Engineer: The target is a DUF695 domain-containing protein from Flavobacteriaceae: MSDQSMSIRVLEVGGFKATGVINMSYANFSDKDKYPYAFVIELSLVETEREYPTWEENERLEEIENNIIDILRRTQSDIHYVGKMTRRGVRDIFCYLASDDIDGEAIGAYCDTIEDTIDIHIEIEEDKDWEIVSKLIS

The starting nanobody, numbered sequentially, is: QVQLQESGGGLVQPGGSLRLSCAASGSIHRRYTMGWYRQPPGKQREWVATINSAGVINYADSVKGRFAISRDNAKNTVYLQMNDLKPEDTAVYYCNAVFAVTDSWGQGTQVTVSS

Here is the predicted structure of the unmutated complex.
């Protein structure tokens, strides 16, 4: 486990403020090409127009994130957690993996237990140059 | 990277309606937040409406109740239905797609509301 350096980053996306909590050690990470699969968790608070979740909402979102990552650990030995971004009721969590070997059935079963006020979308896609997160770690 | 092309603008009388379309090149994955923005003559671009990946919709106060955003992912298209148009709605309307921290913009379509 590398020592992590989480930084708060504020960006503008689509004209709105977005706040990121980012591991900036990835700014100089030399092995990006060895971890070409972006695993992105999108958590949406369905009935809110607030820019940021309440404390209780945030705690719930972090619990969901942790549970999904725990499932991911069952098939992935190296999970490069780059960070997360929060904007207007949406939280995106960004991880990079060496392979697309994930237990989609277990993830789906867990997500089916989550309350209807939180919508979950998860994607894995090839991103050899880490372009999805480039603004976060630059 | 998605490329966006707006259409459906034109000249309309106050109280009229228009429907704008935004066609995307390539596949719009469910996780794009799509939006409409406008730039009135001589003013800065301003936000109009967004529809996120979960289907959650937000509107600027000035258009609530008059405008409706929708998306059709199978057609790679986002729409803005504009009703009860007013002269102050005159602007170039831009489509926007946001994924993660990256956004893409269309070239715009002119809407003119004039008697």
């Amino acid at each position: 486990m590398s020592d992590q350096s989480m930084s708060i980053r504020v960006l503008e996306v689509g004209g709105f403020k977005a706040t990121g909590v980012i591991n900036m050690s990835y700014a100089n990470f030399s092995d990006k090409d060895k971890y070409p699969y972006a695993f992105v968790i999108e958590l949406s608070l369905v009935e809110t127009e607030r820019e940021y979740p309440t404390w209780e909402e945030n705690e719930r979102l972090e619990e969901i994130e942790n549970n999904i990552i725990d499932i991911l650990r069952r098939t992935q030995s190296d999970i490069h957690y780059v960070g997360k971004m929060t904007r207007r009721g949406v939280r995106d969590i960004f991880c990079y993996l060496a392979s697309d070997d994930i237990d989609g059935e277990a993830i789906g079963a867990y997500c089916d237990t989550i309350e209807d006020t939180i919508d979950i979308h998860i994607e894995i896609e090839e991103d050899k140059d880490w372009e999805i997160v480039s603004k976060l770690i630059s | 990277q998605v490329q966006l092309q707006e259409s459906g603008g034109g000249l309309v009388q106050p109280g009229g309606s228009l429907r704008l379309s935004c066609a995307a090149s390539g596949s719009i994955h469910r996780r794009y937040t799509m939006g409409w923005y406008r730039q009135p003559p001589g003013k800065q671009r301003e936000w109009v409406a967004t529809i996120n990946s979960a289907g959650v919709i937000n509107y600027a106060d000035s258009v609530k109740g008059r405008f409706a955003i929708s998306r059709d992912n199978a057609k790679n298209t986002v729409y803005l239905q504009m009703n009860d148009l007013k002269p102050e709605d005159t602007a170039v309307y831009y489509c926007n797609a946001v994924f993660a921290v990256t956004d893409s913009w269309g070239q715009g379509t002119q809407v003119t509301v004039s008697s």

Analyst: All structures and binding effects here are predicted, not measured, and may be mistaken.

Engineer: Is the binder variant Thr33→Ser/Val56→Thr/Val98→Leu predicted to bind more weakly than the start, or more strongly?

Analyst: More weakly, most likely. The original residues, one in each CDR, respectively hydrogen-bond to target Arg87 and rest against target Val46 and Val13. The variant has no reliable placement, so the cause is unclear.

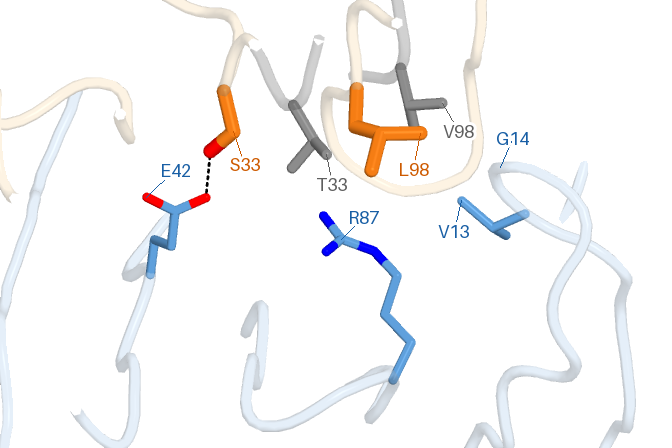
Val98→Leu/Thr33→Ser near target Val13 and Arg87, with old side chains gray, new ones orange and target residues blue. The close-ups each come from a single predicted structure, whose polar contacts are dashed; some don't hold up in repeat predictions, and the text doesn't count them.

Engineer: What happens to predicted binding with His29→Arg/Phe99→Tyr/Val101→Trp?

Analyst: It probably deteriorates. In CDR1, His29 only grazes target Glu123. In CDR3, Phe99 meets target Ile132, and Val101 nestles among target Leu11, Met85, Lys135 and Leu136. Extra bulk or polarity may disturb that largely hydrophobic patch, but the new pose is uncertain.

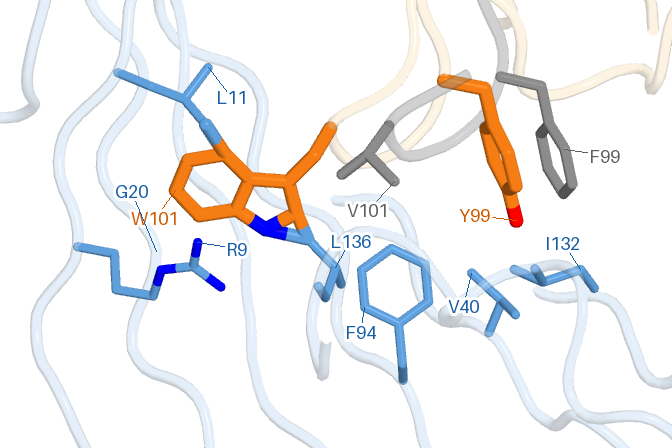
Val101→Trp/Phe99→Tyr near target Leu11, Ile132 and Leu136.

Engineer: Should Ser53→Ala be considered a gain-of-binding variant?

Analyst: No, it is predicted to be neutral. This CDR2 residue loses its hydrogen bond to target Glu42, and binder Asn52 leaves target Val90, suggesting neither contact is essential. The start remains the running best.

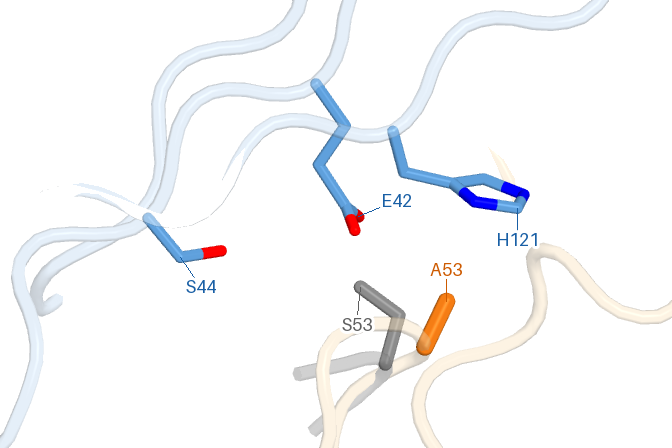
Ser53→Ala near target Glu42, Ser44 and His121.

Engineer: Would Asn96→Asp be expected to weaken binding or strengthen it?

Analyst: Weaken it, most likely. Asn96, at the base of CDR3, only brushes target Gly14, and the variant has no dependable pose. The added charge may be unwelcome, but the contacts don't explain the loss.

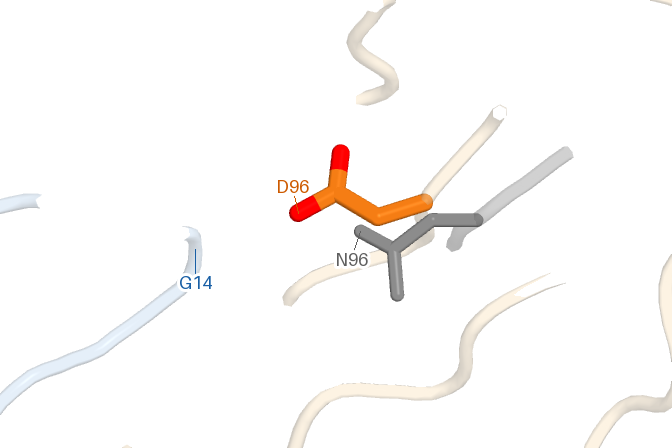
Asn96→Asp near target Gly14.

Engineer: What happens when the binder carries Val56→Ser/Thr102→Tyr/Asp103→Glu?

Analyst: Predicted binding improves, making this the running best. In CDR3, Thr102 has no steady partner, whereas tyrosine lies against the target helix at Ile132 and Lys135, hydrogen-bonding to its backbone and Ser134. Binder Ser56 trades packing for a hydrogen bond to target Val46's backbone, and Glu103 keeps the bond to target Gly14's backbone. Tyrosine's share of the gain is not isolated.

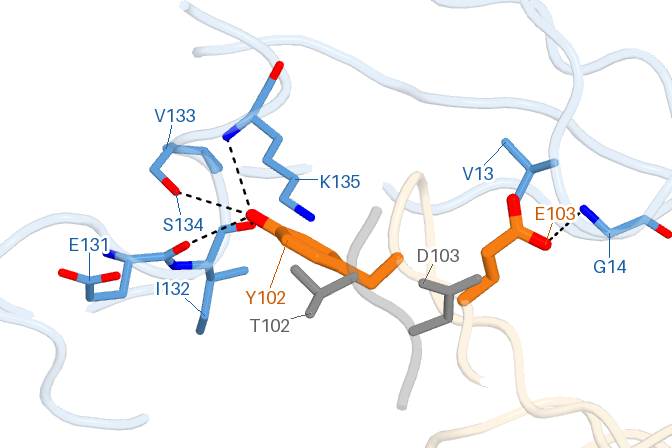
Thr102→Tyr/Asp103→Glu near target Gly14, Ile132 and Lys135.

Engineer: Does Tyr102→Asp count as a gain?

Analyst: No, predicted binding stays level, and tyrosine is kept. Aspartate replaces the helix hydrogen bonds with a salt bridge to target Lys135, which may compensate. Binder Ser56 also switches from target Val46 to Asp119.

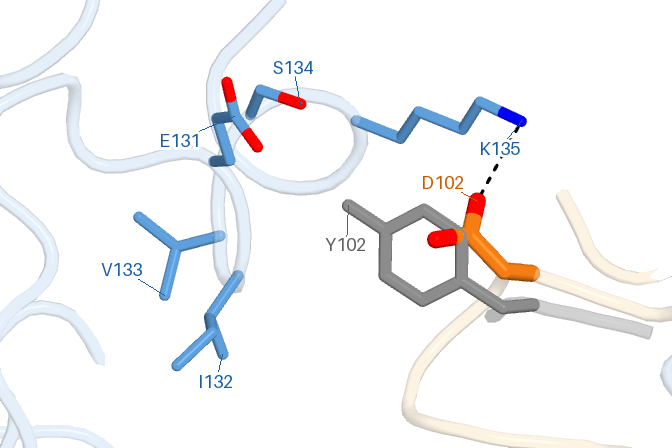
Tyr102→Asp near target Ser134 and Lys135.

Engineer: Would Glu103→Ala be expected to bind more weakly than the running best, or more strongly?

Analyst: More weakly, most likely, with no trustworthy pose. Alanine's methyl group cannot hydrogen-bond to target Gly14's backbone, a link that may anchor CDR3.

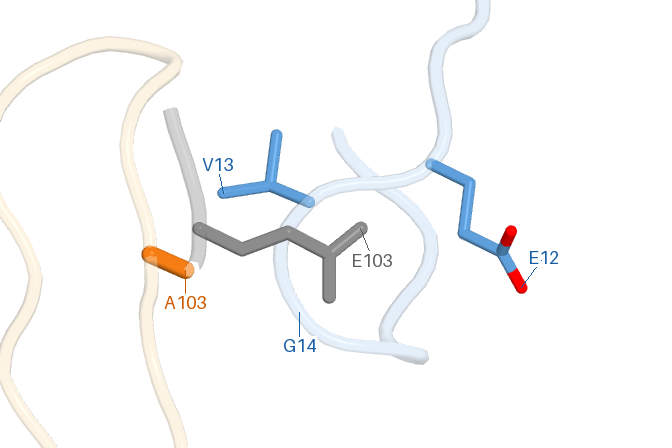
Glu103→Ala near target Val13 and Gly14.

Engineer: What does Val98→Ile do to binding?

Analyst: An improvement is predicted, and isoleucine is carried forward. Both side chains touch target Val13 and Arg87, so the extra carbon may simply fill the same space more snugly.

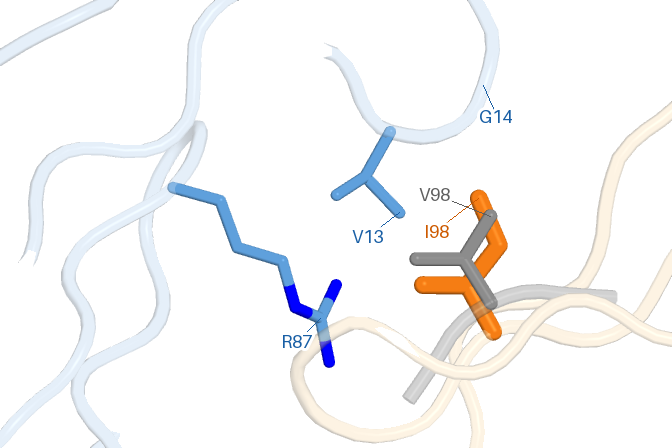
Val98→Ile near target Val13 and Arg87.

Engineer: Is His29→Phe/Ser56→Val/Asn58→Tyr a gain-of-binding variant?

Analyst: Yes, it is predicted to gain, and becomes the running best. In CDR2, Asn58 hydrogen-bonds to target Thr48 and Arg88; tyrosine spreads across both and Glu49, bonding to Thr48's backbone. Binder Val56 gives up hydrogen bonds to lean on target Val46 again, and Phe29 has no lasting contact. Broader coverage of the target loops may help, though the substitutions act together.

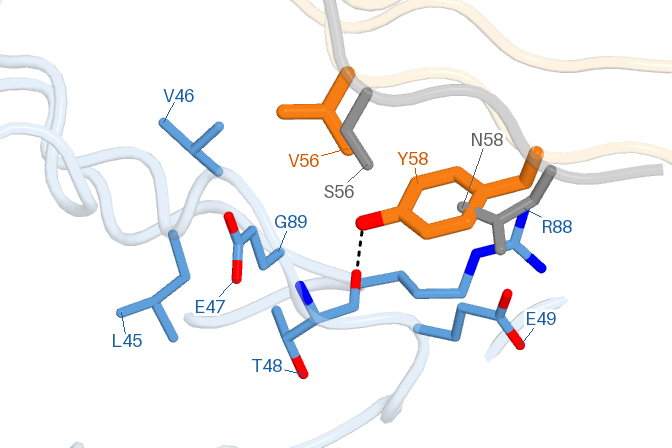
Asn58→Tyr/Ser56→Val near target Val46, Thr48 and Arg88.

Engineer: Would Thr33→Ile make predicted binding weaker or stronger?

Analyst: Stronger, most likely, so it joins the running best. A hydrogen bond to target Arg87 gives way to packing against Arg87, Arg88 and Val90; the arginines' long carbon stems plausibly suit a hydrophobic neighbour. The backbone of binder Ala100 now bonds to target Arg87.

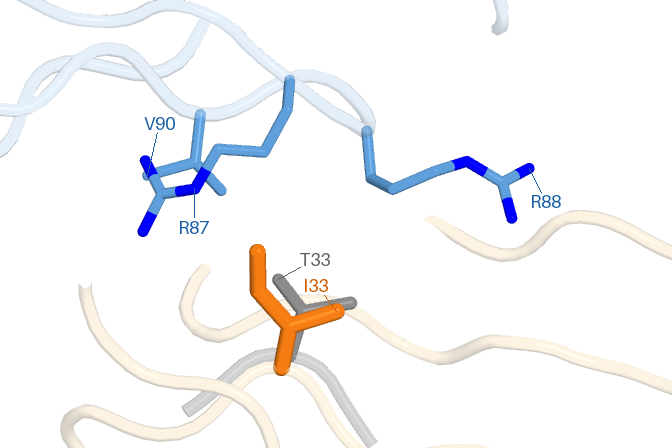
Thr33→Ile near target Arg87, Arg88 and Val90.

Engineer: What happens with Ser53→Glu/Tyr58→Arg/Tyr102→Arg?

Analyst: Modelled binding deteriorates sharply. Binder Glu53 pairs with target Arg87 but sits near the like-charged Glu42. Binder Arg58 moves from the target's Glu49 loop to Phe16, and Arg102 trades helix hydrogen bonds for a salt bridge to target Glu125. The pose shifts, and the new charge pairs apparently fail to compensate.

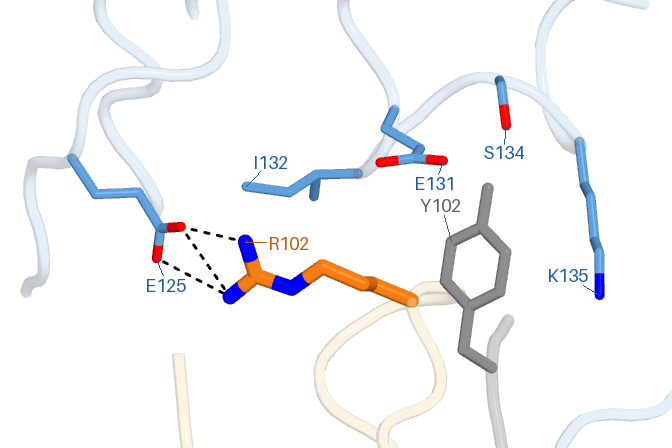
Tyr102→Arg near target Glu125 and Ile132.

Engineer: Should Arg30→Gly/Tyr58→Asn/Ile98→Leu be considered a gain?

Analyst: No, a large loss is predicted, with no clear pose. Glycine removes CDR1's side chain against target His121, asparagine removes the ring against target Glu49, Glu51 and Arg88, and leucine changes the branching beside target Val13. Any could contribute.

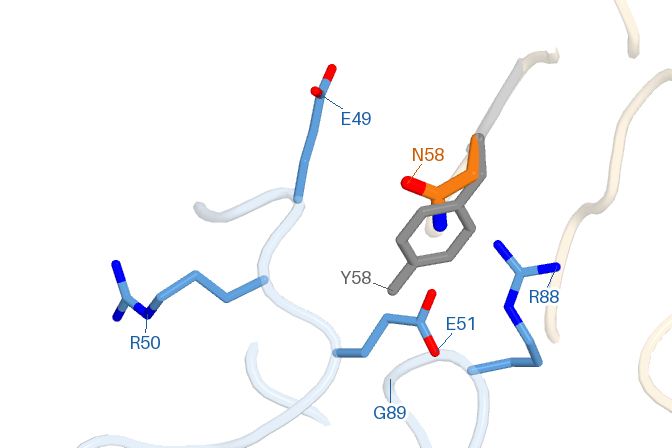
Tyr58→Asn, overlaid on the earlier pose, near target Glu49, Glu51 and Arg88.

Engineer: Is Arg31→Lys/Tyr102→Trp/Glu103→Ile predicted to bind more weakly or more strongly?

Analyst: Far more weakly, most likely. Lysine could preserve CDR1's salt bridge to target Glu125, but tryptophan lacks tyrosine's hydroxyl, and isoleucine's side chain cannot bond to target Gly14. That echoes Glu103→Ala, though the variant cannot be placed reliably.

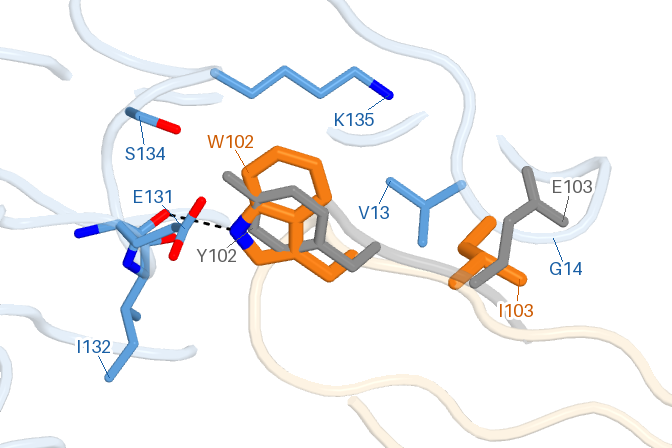
Tyr102→Trp/Glu103→Ile near target Gly14, Ile132 and Ser134.

Engineer: How does binding respond to Ile33→Leu/Ala100→Gly/Tyr102→Leu?

Analyst: It is expected to fall steeply. Glycine removes the methyl against target Phe94 and may loosen CDR3, while the leucines reshape side chains facing the target's Arg87 region and helix. With the pose unresolved, these remain guesses.

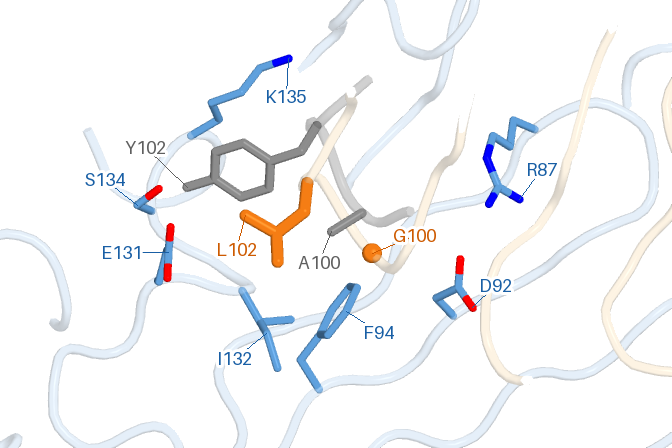
Tyr102→Leu/Ala100→Gly near target Phe94, Ile132 and Lys135.

Engineer: Does Arg31→Lys/Asn52→Thr/Ser53→Ala gain binding?

Analyst: Yes, by prediction, and it becomes the running best. Binder Lys31 keeps the salt bridge to target Glu125. Position 52 leaves target Arg88 and Val90 to hydrogen-bond with Ser44, and the backbones of binder Ala53 and Ala54 bond to target Glu42. CDR2 seems to settle against that strand, although binder Ile33 loses packing. Ser53→Ala alone looks neutral in the starting design, so its companions or context probably matter.

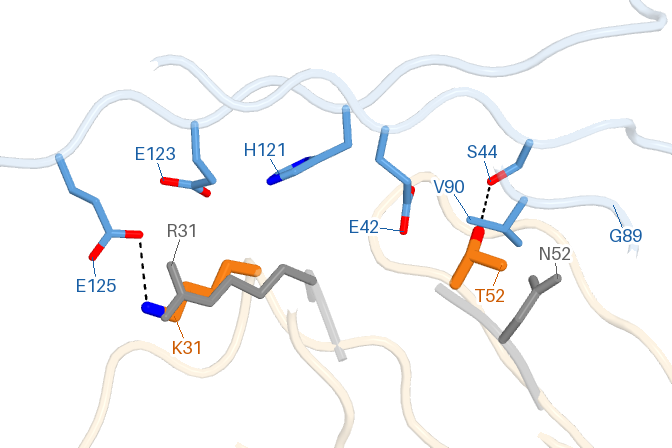
Asn52→Thr/Arg31→Lys near target Ser44, Glu123 and Glu125.

Engineer: Would predicted binding be weaker or stronger with Thr52→Ile/Tyr102→Phe/Glu103→Asp?

Analyst: Much weaker, most likely, and without a settled pose. The hydroxyls facing target Ser44 and the helix around Ser134 disappear. Aspartate reaches target Gly14 in the starting design, so the missing hydroxyls are likelier suspects, though unproven.

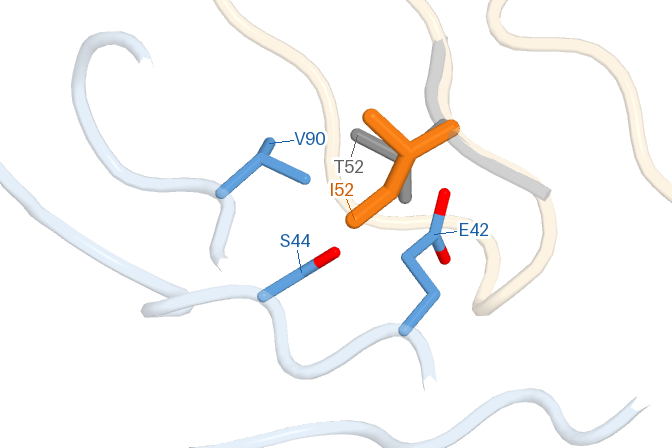
Thr52→Ile, overlaid on the earlier pose, near target Glu42 and Ser44.

Engineer: What happens with Ala53→Tyr/Ile98→Trp/Tyr102→Ile?

Analyst: Predicted binding deteriorates greatly. Binder Tyr53 still touches target His121 but loses the bond to Glu42, Trp98 exchanges target Val13 for Arg87, and Ile102 retains only target Ile132. Binder Thr52 also loses target Ser44. The larger rings may prevent close seating.

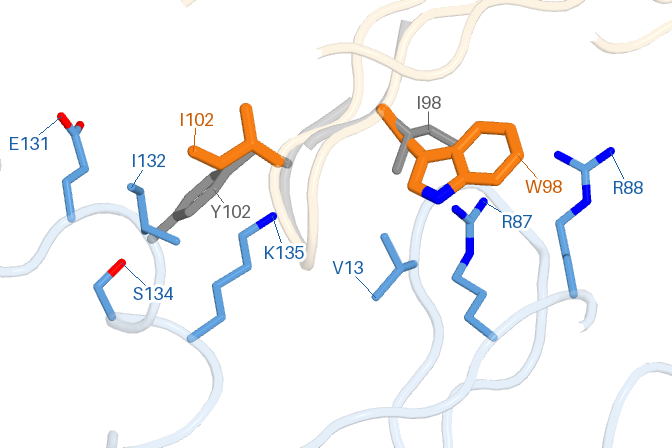
Tyr102→Ile/Ile98→Trp near target Val13, Arg87 and Ile132.

Engineer: Which design is best overall?

Analyst: The one carrying His29→Phe/Arg31→Lys/Thr33→Ile/Asn52→Thr/Ser53→Ala/Asn58→Tyr/Val98→Ile/Thr102→Tyr/Asp103→Glu. Its interface is confidently modelled, and it is predicted to bind far better than the start: QVQLQESGGGLVQPGGSLRLSCAASGSIFRKYIMGWYRQPPGKQREWVATITAAGVIYYADSVKGRFAISRDNAKNTVYLQMNDLKPEDTAVYYCNAIFAVYESWGQGTQVTVSS

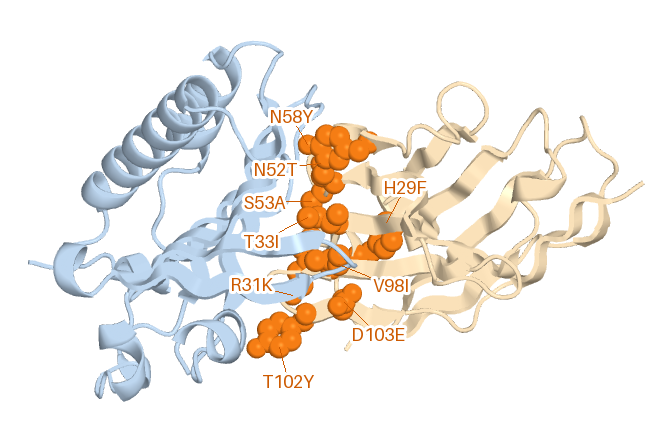
The final complex, with the target pale blue, the binder pale orange and changed side chains as orange spheres.

Engineer: What does this target want from a binder?

Analyst: The predictions favor a hydrophobic CDR3, with Ile98, Phe99, Ala100 and Val101 covering target Val13, Ile132, Phe94 and Leu136. Alongside, they favor tyrosine or aspartate at 102 against the target helix, and a hydrogen-bond acceptor at 103 for target Gly14.

Elsewhere, they favor positive residues at 30 and 31 facing target Glu123 and Glu125, small residues at 52 to 54 bonding to target Glu42 and Ser44, and tyrosine at 58 beside target Thr48. Isoleucine at 33 helps when introduced, though its contacts later fade. Framework Tyr37 and Trp47 cover target Gly14, Phe16 and Arg88.

They disfavor aspartate at binder position 96 and losing the acceptor at 103. Bulky residues at 53, tryptophan at 98 or 101, and leucine at 98 also look risky, although that evidence comes only from combined substitutions.